User: A phenylalanine sits among charged residues on the strands of my target, the [ribosomal protein bS18]-alanine N-acetyltransferase from Cellvibrionales. How does this 78-residue minibinder meet that surface?

Target: MNLDHVSIRPMSLIDINEVSYIEKIATPYPWRKEQFTDSHKKHTCLIMAIGSSIIGYVIYNTVVDDAEVINIAIHPEYQHNGYGRYLLEYLISILPKSTKRFFLEVRVTNTNAIYLYEDIGFVAICERKNYYCSASKTEDAILMALEL

Starting binder: MRRRRIDKEELYEDLRELFIRVRADDRITADEVVAYALDIAESYEGLDDEDREAYDEYLDYLLEIVAERRSGGRRRAR

Expert: The structures and binding outcomes are all computational predictions, not experimental measurements. The binder's first helix covers that phenylalanine, target F103, and its third helix runs past target V63, V64 and K42. Its arginine-rich tail reaches target W31, I70 and Y132.

User: The first step is R16Y/E57F. Binder R16 forms salt bridges with target D65 and D66 and lies against R101 and F103, while binder E57 touches target V64. What happens?

Expert: The variant ranks worse, so the starting design remains the incumbent, the best so far. No reliable pose emerges. Tyrosine cannot replace arginine's charge beside the aspartates, a plausible cost, though E57F may contribute.

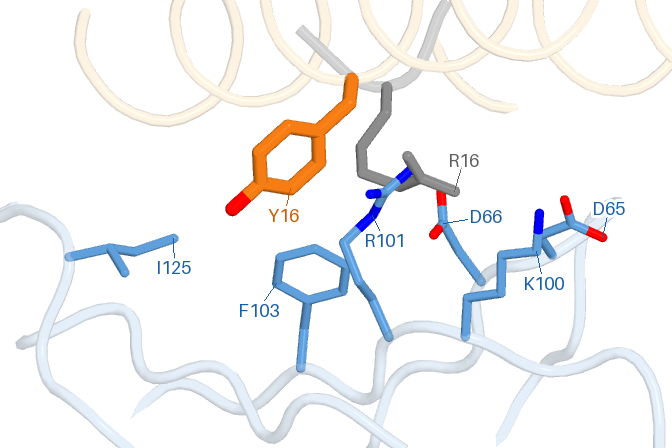
Binder R16Y near target D65, D66 and F103, with the old side chain gray, the new one orange and target residues blue. Each close-up shows one of several predicted models, with close polar atoms joined by dashes; a bond that most other predictions lack is treated as absent in the text.

User: What about E13D/E68K/R78H? Binder E13 pairs with target R101, binder E68 with target K42, and the binder's R78 backbone hydrogen-bonds to target I72 and Y117.

Expert: It ranks about the same and is not kept. Both salt bridges vanish, while binder H78 retains the backbone bond to target I72 and rests against I72, A73 and I74. Gains and losses may cancel.

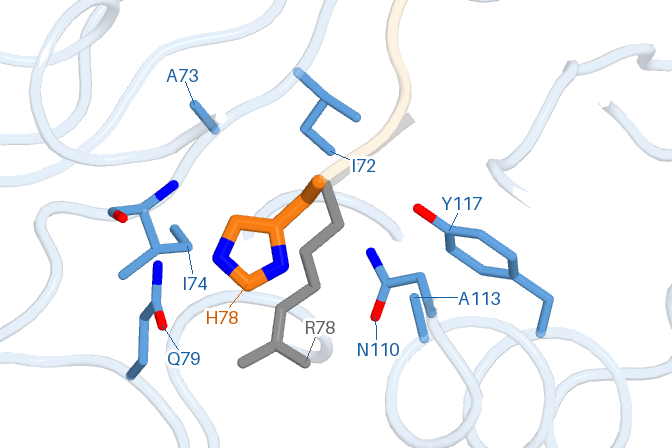
Binder R78H beside target I72, A73 and I74.

User: And D26G/E68D? Binder D26 has a salt bridge to target R128, and binder E68 has its bridge to target K42.

Expert: The modelled interaction gets stronger, making this the incumbent. Binder D68 keeps its bridge, G26 only grazes target R128, and binder R23 gains contact with target L143. The shorter acid may fit better, or glycine may relax the loop.

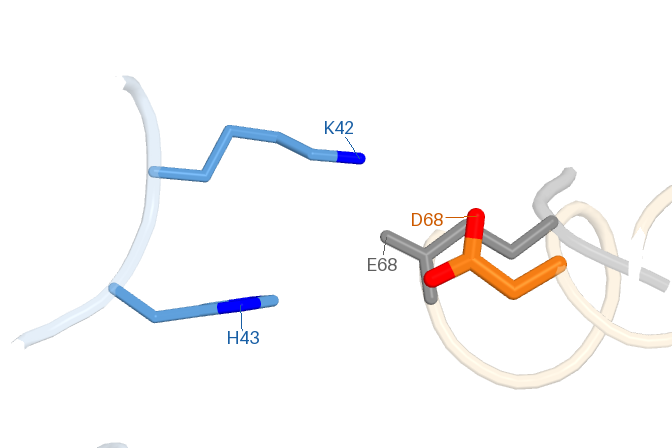
Binder E68D with target K42 and H43.

User: Next is E9R/E13I/E64Q. Binder E9 pairs with target K100, binder E13 now just brushes target R101, and binder E64 bridges to target K42 and hydrogen-bonds to H43.

Expert: This is predicted to bind far worse, and its placement is uncertain. Removing three acids that face basic target residues, and making one positive, probably spoils the charge match, though no single substitution can be blamed.

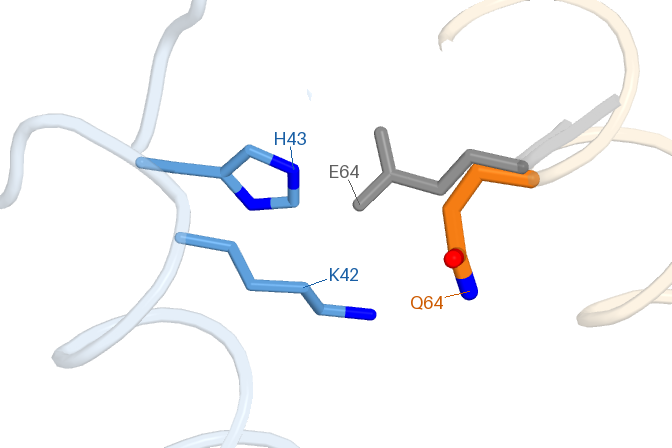
Binder E64Q, overlaid on the earlier pose, near target K42 and H43.

User: How does R16K/Y61F compare? Binder R16 bridges to target D65 and D66, while binder Y61 lies against target N61 and V63 and hydrogen-bonds to target E68.

Expert: It is far inferior by the score, has no dependable pose and is dropped. Lysine keeps the charge but lacks arginine's flat, multiply bonding head, and phenylalanine lacks tyrosine's hydroxyl. Either loss could matter.

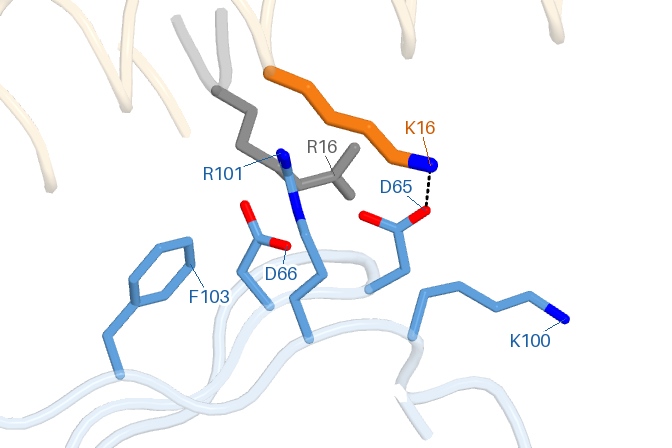
Binder R16K near target D65, D66 and F103.

User: What does D68E do alone, given binder D68's salt bridge to target K42?

Expert: The predicted effect is negative, so binder D68 stays. Glutamate makes the same bridge, so the contacts do not explain the difference, but this isolated reversal suggests that the shorter side chain suits the position.

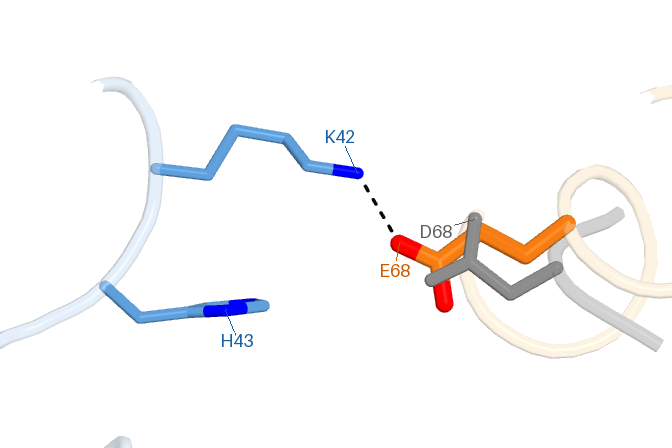
Binder D68E with target K42 and H43.

User: In the tail, binder R75 only skims target Y29, P30 and W31. How does R75P fare?

Expert: It ranks better and is carried forward. The pose shifts, with binder P75 against target Y131 and Y132 and binder R74 against target W31. Proline's ring suits aromatic surfaces, and its restricted backbone may help organize the tail.

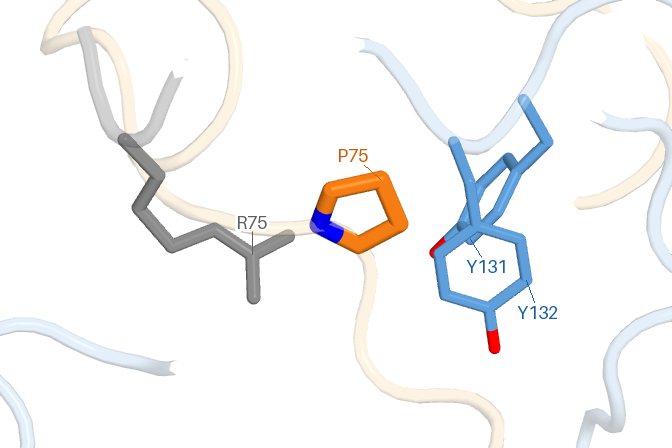
Binder R75P near target Y131 and Y132, with the old binder overlaid on the new pose.

User: Consider G26D/L47F. Binder G26 hardly reaches target R128, and binder L47 has no consistent target contact.

Expert: The modelled interaction gets weaker. Binder D26 regains the salt bridge to target R128, while binder F47 makes no lasting contact. The bridge apparently does not make up for losing glycine's flexibility or accommodating a bulkier loop residue, and this step cannot separate the two.

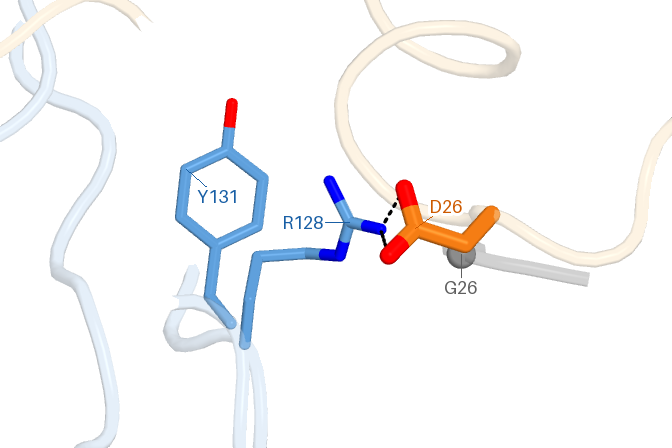
Binder G26D near target R128 and Y131.

User: What of Y12E/E64D/A77K? Binder Y12 rests on target V64 and D65, binder E64 hydrogen-bonds to target H43, and the binder's A77 backbone bonds to target Y132.

Expert: The predicted effect is strongly negative, and no trustworthy arrangement appears. Possibly an acid at binder position 12 is repelled by target D65, the shorter acid at 64 falls short, or lysine crowds the tail.

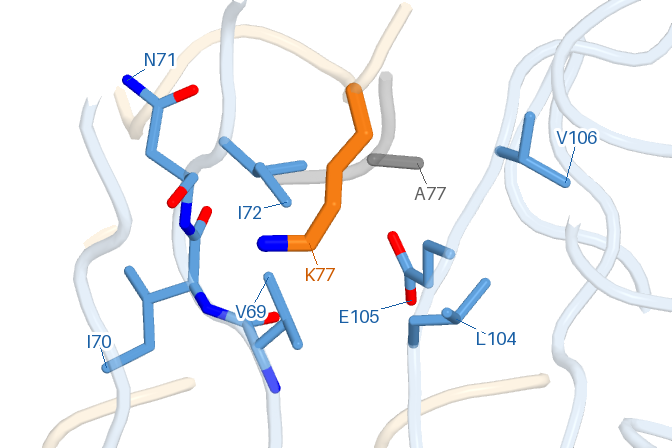
Binder A77K among target I70, L104, E105 and V106.

User: How about R16A/F19L/Y58F? Binder R16 holds target D65 and D66, binder F19 contacts target E68 and F103, and binder Y58 covers target V63 and V64 and hydrogen-bonds to D66.

Expert: It ranks far worse and cannot be placed with confidence. The substitutions remove two polar partners of target D66 and an aromatic neighbor of F103, which likely undermines that whole patch.

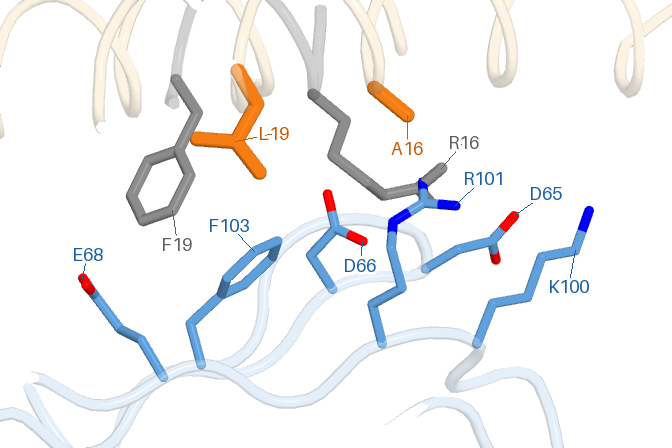
Binder R16A/F19L facing target D65, D66, E68 and F103.

User: Binder G73 makes only glancing contact with target Q35. What does G73W do?

Expert: The ranking is essentially unchanged, and the incumbent stands. The pose shifts, and binder W73 leans on target Q35 and bonds to it through the backbone. Added contact alone seems to bring no net benefit here.

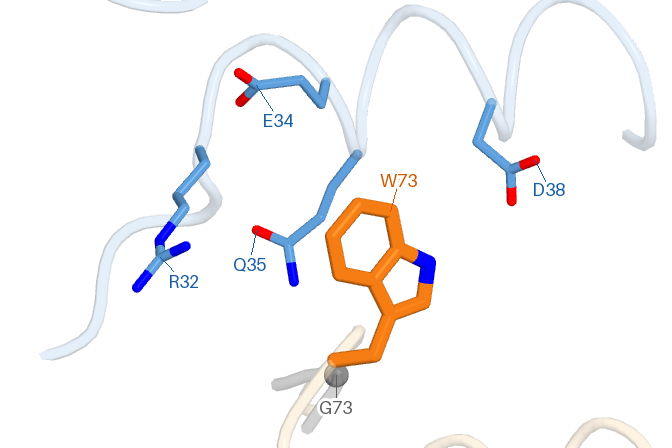
Binder G73W near target E34, Q35 and D38.

User: And D25W/P75K? Binder D25 has no stable target partner, while binder P75 sits against target Y131 and Y132.

Expert: The modelled interaction gets much weaker, leaving the pose unresolved. Losing proline's rigidity and packing would fit the earlier R75P result, although tryptophan could also disturb the loop at binder position 25.

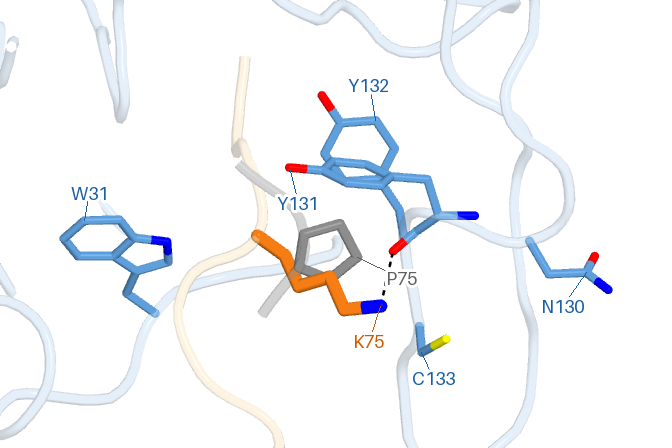
Binder P75K near target W31, Y131 and Y132.

User: Take S71R/G73W/R76Q. Binder S71 lacks a steady contact, and G73 grazes target Q35. Binder R76 now bridges to target E68, with its backbone bonded to target Y131.

Expert: This is predicted to bind far better and becomes the incumbent. In a shifted pose, binder Q76 pairs backbones with target I70 and I72, hydrogen-bonds to R107 and the Y29 backbone, and touches Y132. Binder W73 lies on target E34, Q35 and D38, while binder R71 has no regular partner. Glutamine both donates and accepts hydrogen bonds, which may seat the tail. G73W alone is neutral, but the substitutions may cooperate.

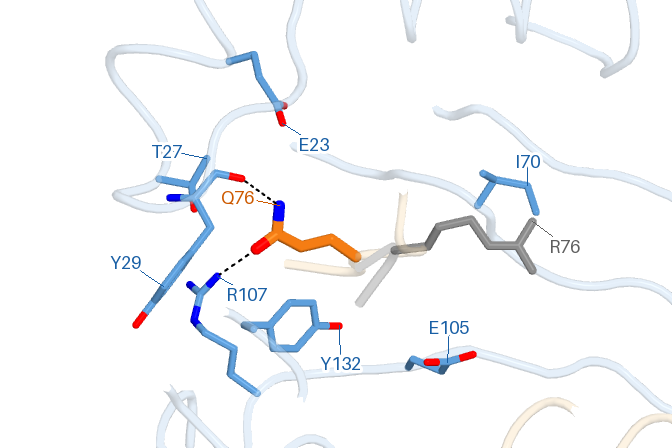
Binder R76Q among target Y29, I70, R107 and Y132.

User: What follows from A24K/R74Q? The binder's A24 backbone bonds to target R128. Binder R74 bonds to target W31 through its own backbone and also contacts target Y131.

Expert: The predicted effect is about neutral, and neither is kept. Binder K24 touches target C126, and binder Q74 preserves the bond to target W31 and contact with Y131. A backbone bond needs no particular side chain, which may explain the tolerance.

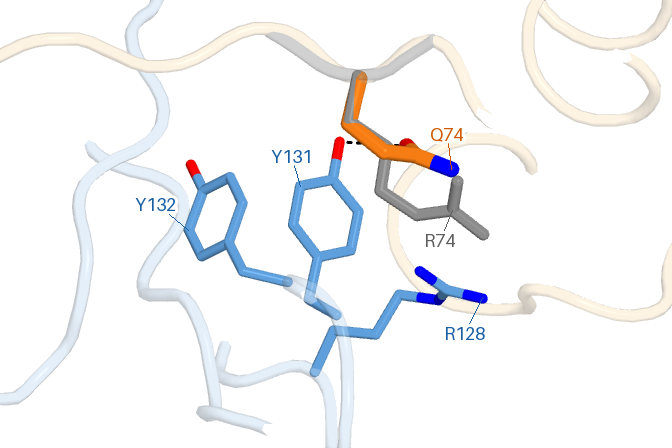
Binder R74Q near target R128, Y131 and Y132.

User: And A24M/D51A? Binder A24 has that backbone bond to target R128, and binder D51 has no persistent contact.

Expert: The pair is superior by the score and joins the incumbent. Binder M24 and I20 both settle against target L143, although binder A77 loses several contacts. Methionine plausibly extends the hydrophobic patch. Binder A51 does not consistently reach the target but may stabilize its helix, so the credit is unassigned.

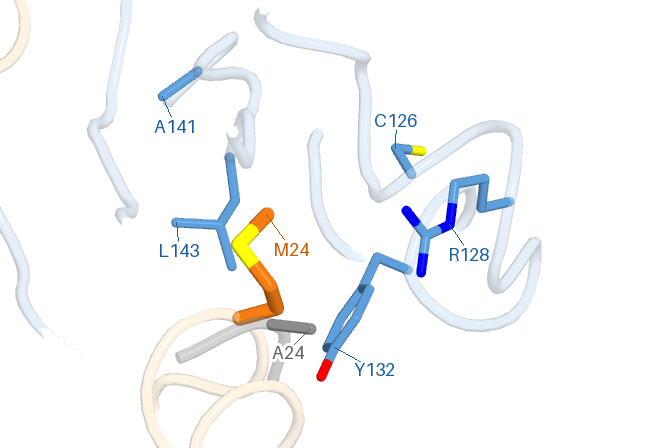
Binder A24M near target C126, R128 and L143.

User: What about R71M/R78Q? Binder R71 brushes target R32 and D38. Binder R78 bridges to target E23, lies on T27, I72 and A73, and hydrogen-bonds to N71, I72 and N110.

Expert: It ranks roughly level, so the incumbent stays. Binder M71 finds no consistent partner. Binder Q78 keeps similar packing and hydrogen-bonds to target E23 and N71, suggesting that charge is dispensable there.

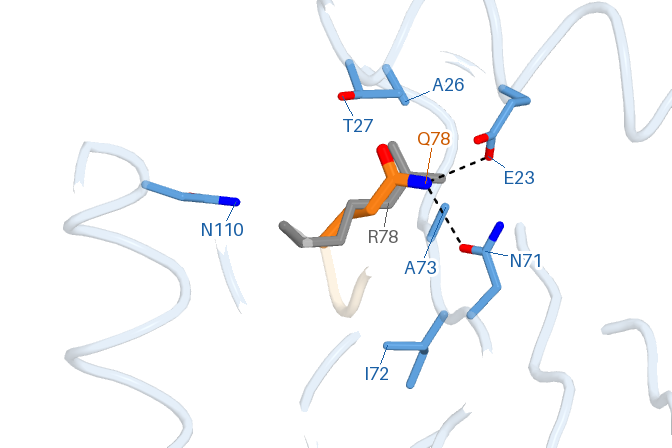
Binder R78Q among target E23, T27, N71 and I72.

User: Which design comes out best, and what does this target want?

Expert: The best carries A24M/D26G/D51A/E68D/S71R/G73W/R75P/R76Q. It ranks far better than the start and has a confidently predicted interface.

Final binder: MRRRRIDKEELYEDLRELFIRVRMDGRITADEVVAYALDIAESYEGLDDEAREAYDEYLDYLLEIVADRRRGWRPQAR

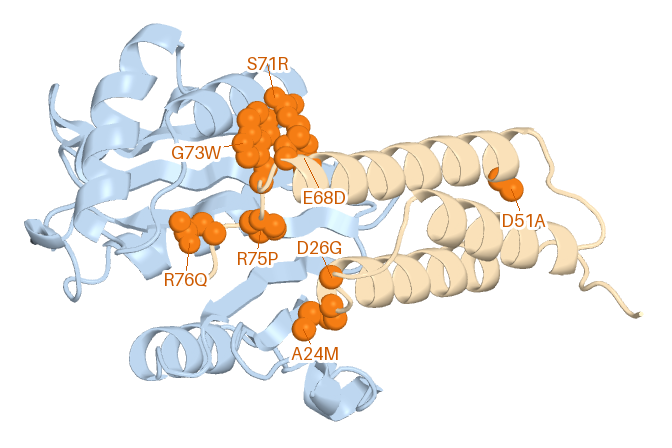
The final complex, with the target pale blue, the binder pale orange and side chains that differ from the start as orange spheres.

On the binder's helices, the predictions favor arginine at 16 for target D65 and D66, and aromatics at 12, 19, 58 and 61 around target V63, V64 and F103. The tyrosines at binder 58 and 61 also hydrogen-bond to target D66 and E68. Hydrophobic side chains at binder 20 and 24 suit target L143. Acids suit the target's basic K42 and R101, with aspartate preferred to glutamate at binder 68.

In the binder's tail, they favor proline at 75 and, in combination, tryptophan at 73 and glutamine at 76, with the backbone free to hydrogen-bond to the target. Positions 74 and 78 appear more tolerant.

The predictions argue against replacing binder R16 or P75, stripping the helical acids at 9, 13 and 64 together, or altering the interface aromatics, though those warnings come from combined substitutions. An extra salt bridge or a larger side chain does not by itself ensure better predicted binding.